Researcher: This site on a DUF4827 domain-containing protein from an unclassified Prevotella mixes exposed nonpolar side chains with acidic and basic ones, much of it in loops. How does a 94-residue minibinder cover the greasy parts while satisfying the charges?

The target sequence is: MKKILFIMIALAAVLSSCNDYETYGDKKEKERTAIAKFIADRSIVVISEDQFNQQGHTTNVSRNEYVKLDKSGVYMQIERVGCGSALQDGETTRLVCRFSEYDILQDTASVTNNDPDIYYRGKSVVTLPDIVQISRTSGSFTASFESGLMLLVNQSASVPSGWLVPLSYIKVGRPQSLTDECAKVHLIVPHSQGHARASSNVSPYYYEITYQRES

The starting binder is: MEWVEAIAWFLEDLLPFAKGKERKEIEKALKEAKEIVKNGKFVKDGKLIDLSKEEYKKAFKEAVASAEKALKKIGGQKLLKEELEILKKGVKYV

Structure prediction before any mutation:
């Protein structure tokens, strides 16, 4: 009786100390610090949006340039601009996406449909691309996951806003010749531009994404 | 059925580079793969059948080997090589 009560009191004290909450401001500071560390560890060269515009919307891959876009707070490298055409105003189509997600706070690989050895959930759904239904109207994008791993893992059709950011700058044609390549981007996505769980946890994610039209 | 669908996506990406007899073979394989995905079962002699786990693994391994041979013959794109690697790794998880 007395020993059990003492153990329970000690556990409650430990749990109370471990459960000190962080403010949203504290979590945002953790996010900012983690992004800064990720940038330093990866030798990322950040360029301003003004510089990106002056360069004709390019990022020098050999210098490992990422542009920080001011409105979204997304850091973007365009590794491959793609082939064919960009999404056009008035267009509704499906995009075929391959991606890897990296948890910047936890410093670990997360969800991917690019490598079953990194991520597998006992189903070969991880070998499928993600299908995104998307429309462009007056420069704005509306998108939802129609199928694939992001829909499954997050139980949501909502596409992270950060995934839409590159679509103003890349071509999303499907390769038709041996010299064509599909678009490929690298993204550091702050929590406000991420999926619902990223927003709730104030967690930034790193993505590598390829985009091409279904047809 | 996801591995059959993954093969179908590879074949769709390969198809633009294929010509003549090889293109016709890929079109036929793609049509068959799409029917399997739609029906949720394999088709043999016009009938829907189930495969054992061992039969699925063997079929997927053979399909990946065929996809690799087709890619080598038609010519490699970076995307297609990446997709083939995904499929090859996938064999051990069937």

Modeller: Mainly with helices 1 and 4. Helix 1 runs past the target's L128, P129, R174 and L178, while helix 4 meets its D115, P116 and D117. All structures and binding outcomes here come from computation, not experiment. Each trial is compared with the baseline, the best design so far.

Researcher: Does W9Y/Y56K/A67M compromise binding relative to the starting design?

Modeller: No, it's a predicted improvement and becomes the baseline. The binder's W9 lay against target V96, P129, I131 and E214; the smaller Y9 keeps P129 and I131. Binder positions 56 and 67, in helix 3, have no lasting target contact before or after. Tyrosine may fit this nonpolar patch more easily, though the distant substitutions could contribute.

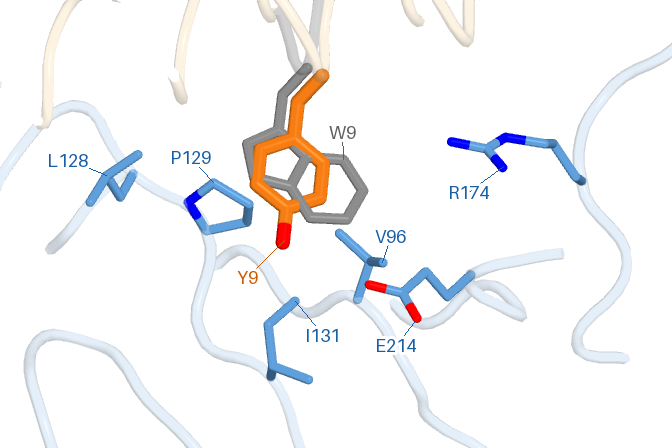
W9Y beside target P129 and I131, with the old side chain gray, the new one orange and target residues blue. Throughout, dashed lines are the polar contacts of just the one model drawn; the description keeps to bonds found in a majority of the models.

Researcher: Should I expect D13S/I86K/L87I to leave binding intact, or change it?

Modeller: Expect a change, much for the worse, with no reliable placement on the target. Binder D13 formed a salt bridge with target R174, which serine cannot. Binder I86 nestled among target R98, N114, P116 and T127, where lysine would bring positive charge near an arginine. Either could hurt; binder L87 only grazed target T127.

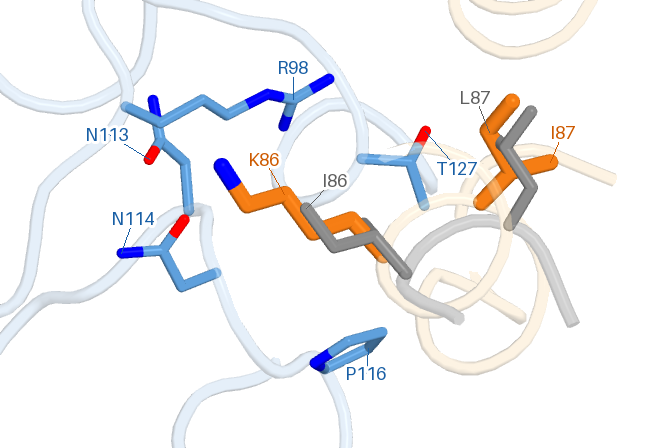
I86K and L87I near target R98, P116 and T127, laid onto the earlier design's pose.

Researcher: Does A63L/K89N make the binder bind better?

Modeller: No, predicted binding is far worse, and the docking is uncertain. Binder K89 lay along target D115, P116 and D117, pairing its charge with D115. Asparagine is shorter and neutral, plausibly a poor match for that acidic loop. Binder A63 had no steady target contact, but leucine there might disturb the fold.

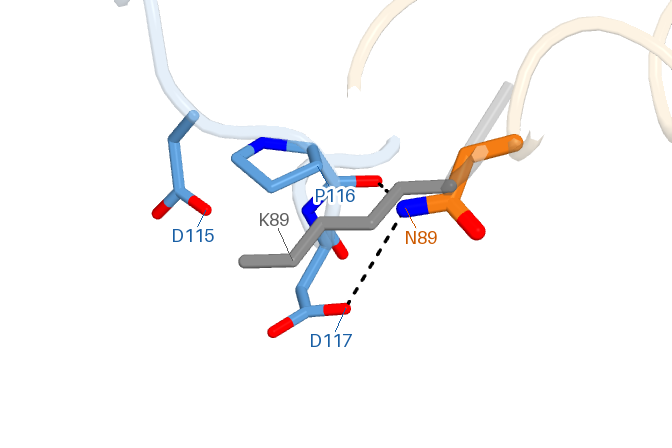
K89N beside target D115, P116 and D117.

Researcher: Weaker or stronger: the binder with E2Q/K89R?

Modeller: Weaker, by prediction. Binder Q2 keeps the hydrogen bond to target S124 and adds one to the V125 backbone. Binder R89 forms salt bridges with target D117 as well as D115. Elsewhere, binder A6 leaves target T127, and binder E82 loses a salt bridge to target R80 that appeared in the first trial. Those losses may outweigh the gains, but the contacts don't settle it.

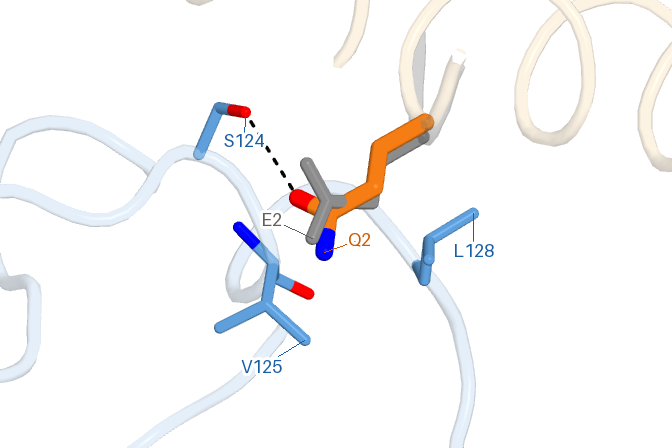
E2Q beside target S124, V125 and L128.

Researcher: Would the L87Y/K89S variant outcompete the baseline?

Modeller: No, it would plausibly lose badly, and no dependable complex emerges. Serine at binder position 89 gives up the charge that paired with target D115. Tyrosine at 87 adds bulk where leucine only brushed target T127, so crowding is also possible.

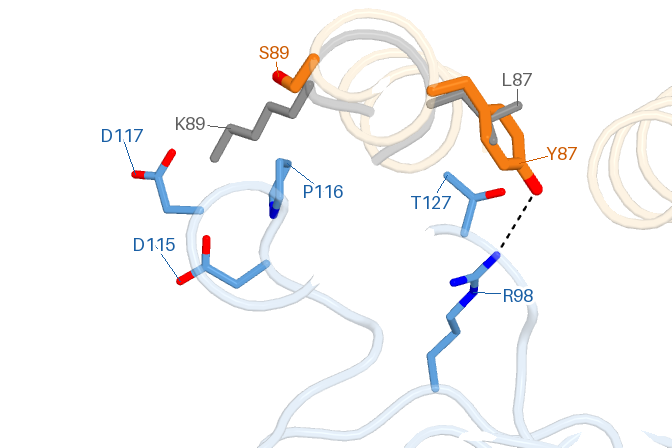
K89S and L87Y near target D115, D117 and T127.

Researcher: Does F17K/K92Y compromise binding?

Modeller: Yes, severely in the prediction, leaving the binder's position unresolved. Binder F17 rested against target Q176, S177 and L178, and binder K92 paired with target D117. The substitutions put a charge beside a leucine and remove one beside an aspartate, both plausible mismatches.

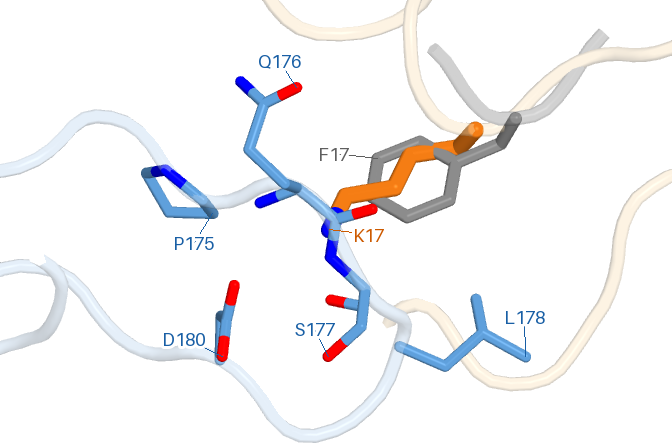
F17K near target Q176, S177 and L178, laid onto the earlier design's pose.

Researcher: Should I expect E5N/Y93F to leave binding intact?

Modeller: No, expect a large drop, with no trustworthy arrangement. Binder E5 leaned on target L128, presumably through its methylene groups, and asparagine is shorter. Binder Y93 touched target P116 and Y120 and hydrogen-bonded to D117; phenylalanine lacks its hydroxyl. This trial cannot separate the two effects.

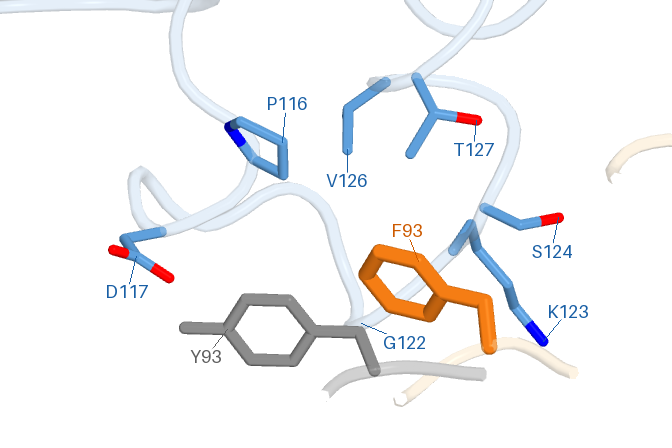
Y93F near target P116, D117 and T127.

Researcher: Does A6K/Q77T/E83T improve binding?

Modeller: No, modelled binding falls sharply and the placement is unreliable. Binder A6 sat against target T127, possibly leaving little room for lysine. The binder's loop residue Q77 touched target L178 and hydrogen-bonded to the D180 backbone, which threonine may not reach. Binder E83 only skimmed target Q212.

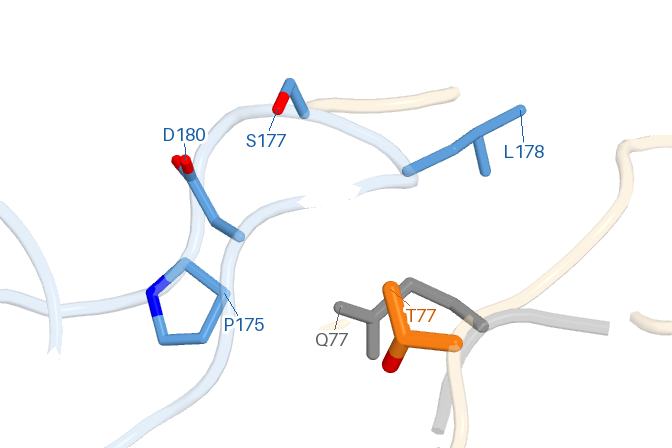
Q77T near target L178 and D180, laid onto the earlier design's pose.

Researcher: Weaker or stronger with F17L/Y93F?

Modeller: Stronger, as predicted, and both substitutions join the baseline. Binder L17 keeps target S177 and L178 but lets go of Q176. Binder F93 gives up tyrosine's hydrogen bonds and settles against target P116, G122, K123, S124, V126 and T127. Binder K89 also gains a salt bridge to target D117, while binder positions 2, 6 and 77 shed some contact. Broader burial of the ring may pay for the lost bonds, though neither substitution is isolated. Since Y93F is tolerated here, E5N looks the likelier cause of the earlier drop.

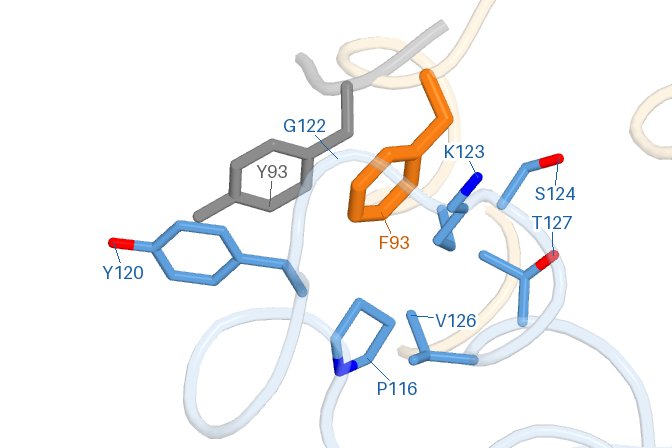
Y93F among target P116, K123, S124, V126 and T127.

Researcher: Would E5Q/L79I outcompete this baseline?

Modeller: No, it would probably lose by a wide margin, with no convincing docking. Glutamine keeps the length of binder E5, beside target L128, but drops its charge. Binder L79 only flanked target P175, S177, L178 and D180. Such mild changes to light contacts don't explain the result.

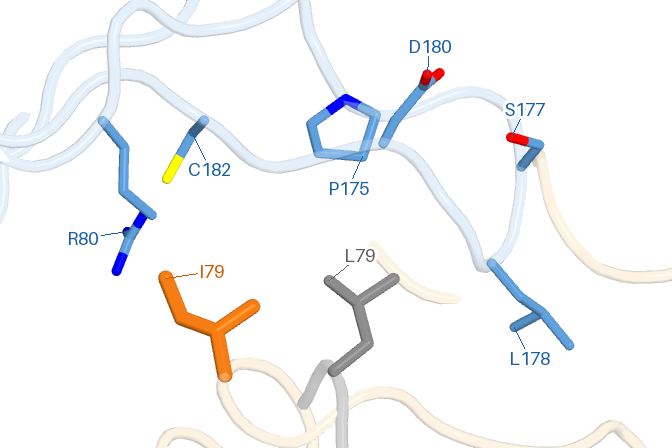
L79I near target P175, L178 and D180, laid onto the earlier design's pose.

Researcher: Does E5V/Y9L/E12R compromise binding?

Modeller: Yes, heavily in the model, which cannot place the binder reliably. Valine shortens the side chain facing target L128, and leucine removes the ring covering target P129 and I131. Arginine at binder position 12 also puts positive charge near target R174, which E12 touched lightly. Any of these could contribute.

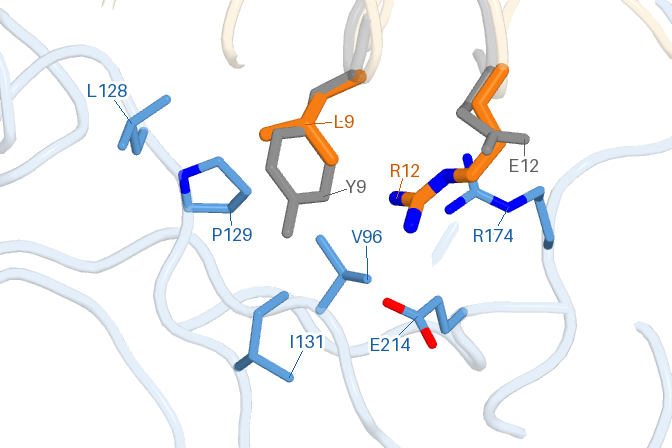
Y9L and E12R near target P129, I131 and R174, laid onto the earlier design's pose.

Researcher: Should I expect L17Y/K89L to change binding?

Modeller: Yes, expect it to be much worse, with the complex poorly defined. Leucine at binder position 89 could still touch target P116 but cannot pair with D115 or D117. Tyrosine at 17 adds a ring and hydroxyl by target S177 and L178. Phenylalanine was tolerated there, so I suspect the lost charge more.

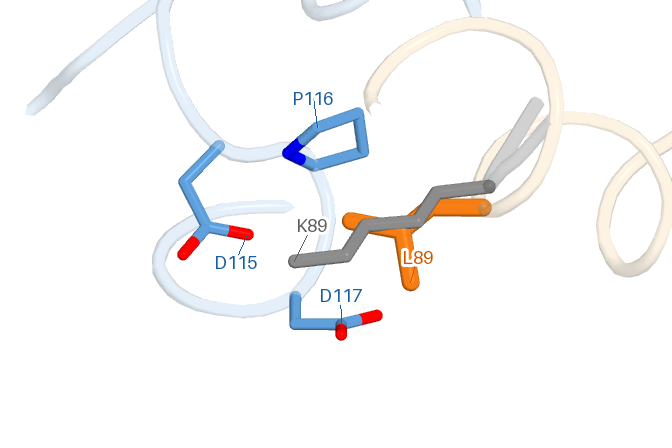
K89L near target D115, P116 and D117, laid onto the earlier design's pose.

Researcher: Does E2T/E22Y make it bind better?

Modeller: Yes, predicted binding goes up, and both carry into the baseline. Like glutamate, binder T2 hydrogen-bonds to target S124 and touches L128, but with a compact, neutral side chain. Position 22, in helix 2, has no steady target contact either way. Binder P16 gains contact with target R174, and binder K92 with target Y119, although binder E12 comes near the like-charged target E214. A subtle reseating may explain the gain; neither substitution can take sole credit.

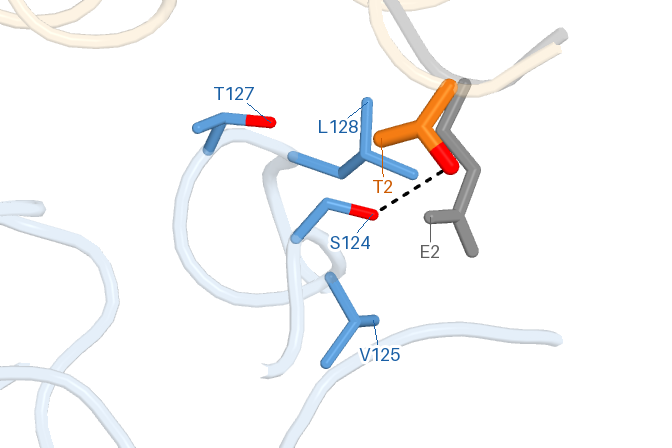
E2T beside target S124 and L128.

Researcher: Weaker or stronger with D13E/I86L?

Modeller: Far weaker in the prediction, with no settled binding mode. Binder D13 pairs with target R174 and now also hydrogen-bonds to Q212; glutamate keeps the charge but extends it. Leucine at 86 stays nonpolar but branches differently against target P116 and T127. Exact shape seems to matter at one or both positions.

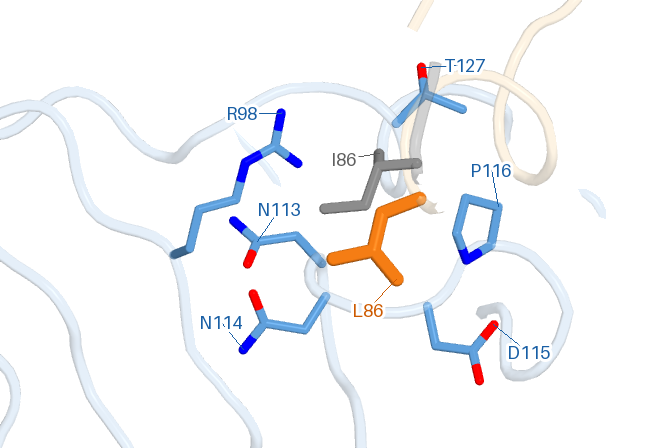
I86L near target R98, N114, P116 and T127, laid onto the earlier design's pose.

Researcher: Would D13Q/I86D outcompete the baseline?

Modeller: No, it is expected to lose heavily, and its placement is doubtful. Glutamine cannot form binder D13's salt bridge with target R174. Aspartate at 86 might seem to suit target R98, but it sacrifices isoleucine's nonpolar surface against P116 and T127, and burying a charge is costly.

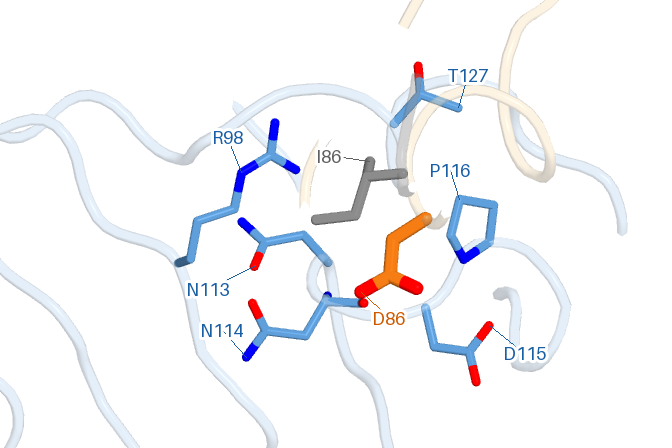
I86D near target R98, P116 and T127, laid onto the earlier design's pose.

Researcher: Does A6F/L79Q/K92D compromise binding?

Modeller: Yes, greatly by prediction, and the binder shifts. Binder positions 6 and 79 go from glancing contacts to closer ones: F6 meets target L128 and P129, while Q79 meets target P175 and hydrogen-bonds to the C182 backbone. Binder Q77 and E83 gain contacts too. But binder D92 loses lysine's hold on target D117 and Y119, and binder T2 leaves target S124 and L128. The new contacts apparently don't repay those losses.

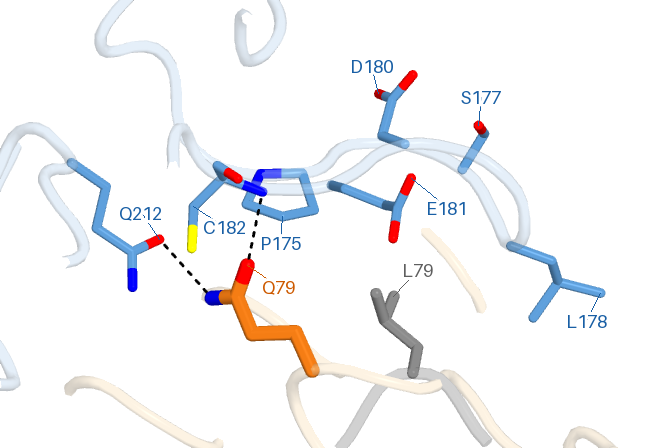
L79Q near target P175 and C182.

Researcher: Should I expect E5D/D13E/L79M to leave binding intact?

Modeller: No, expect a steep decline and no credible docking. Both acids keep their charge, but binder position 5 shortens beside target L128, and 13 lengthens beside target R174 and Q212. Methionine alters a marginal contact at 79. Reach may matter as well as charge, though the cause isn't isolated.

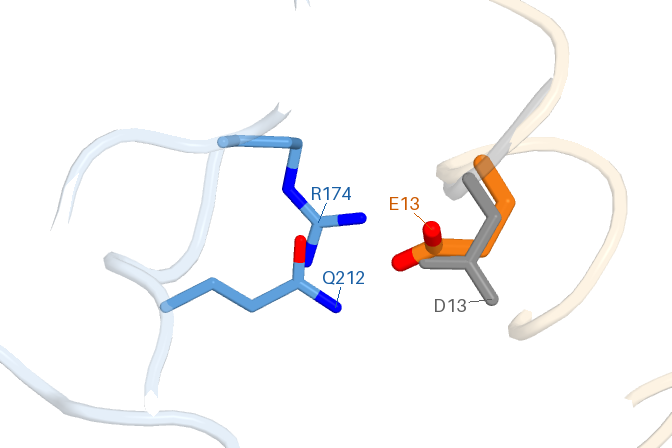
D13E near target R174 and Q212, laid onto the earlier design's pose.

Researcher: Does L17K/F93Y improve binding?

Modeller: No, computed binding is far worse, with the arrangement undetermined. Lysine at binder position 17 again puts charge by target L178. Tyrosine adds a hydroxyl where F93 lay against target Y119, K123, S124, V126 and T127. Earlier baselines accommodated Y93, so lysine is the likelier culprit.

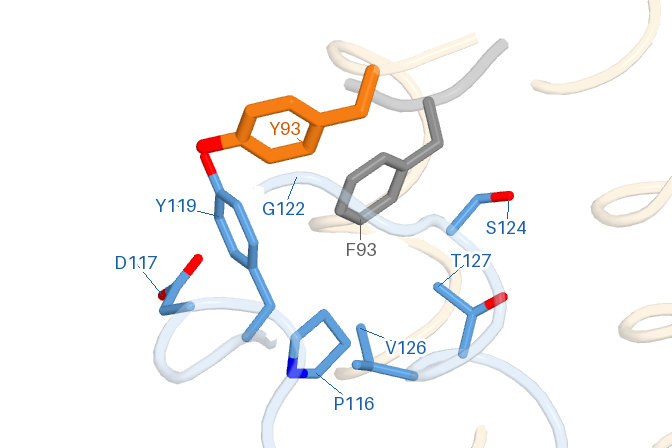
F93Y near target Y119, S124, V126 and T127, laid onto the earlier design's pose.

Researcher: Which design comes out best overall?

Modeller: The one carrying E2T/W9Y/F17L/E22Y/Y56K/A67M/Y93F. It is predicted to bind far better than the start, with a confidently modelled interface.

Its sequence is: MTWVEAIAYFLEDLLPLAKGKYRKEIEKALKEAKEIVKNGKFVKDGKLIDLSKEEKKKAFKEAVASMEKALKKIGGQKLLKEELEILKKGVKFV

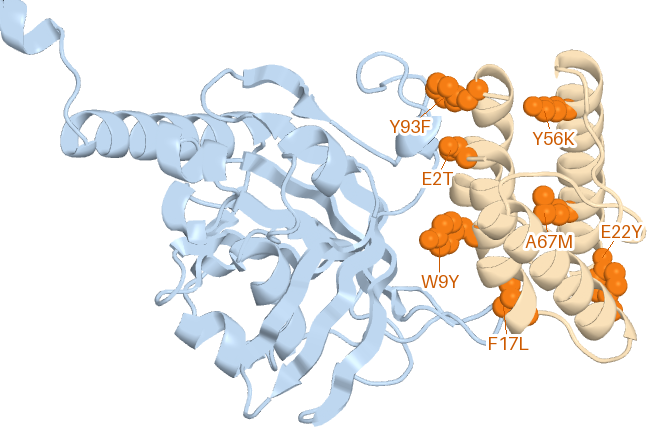
The final complex, with the target pale blue, the binder pale orange and side chains that differ from the start as orange spheres.

Researcher: So what does this target want from a binder?

Modeller: The predictions favor closely fitted side chains framed by complementary charges. On binder helix 1, that means a small hydrogen-bonding T2 at target S124, E5 along L128, an aromatic Y9 over P129 and I131, a short acidic D13 at R174 and Q212, and a nonpolar L17 by L178. On helix 4, they favor I86 against target P116 and T127, lysines at 89 and 92 facing the D115–D117 loop, and F93 against the stretch from K123 to T127.

They argue against removing those lysines, putting charge at 17 or 86, enlarging A6, and assuming that conservative swaps at 5, 13, 79 or 86 are safe. Added contacts alone don't ensure better predicted binding. Because substitutions always came in groups, each of these preferences is an inference.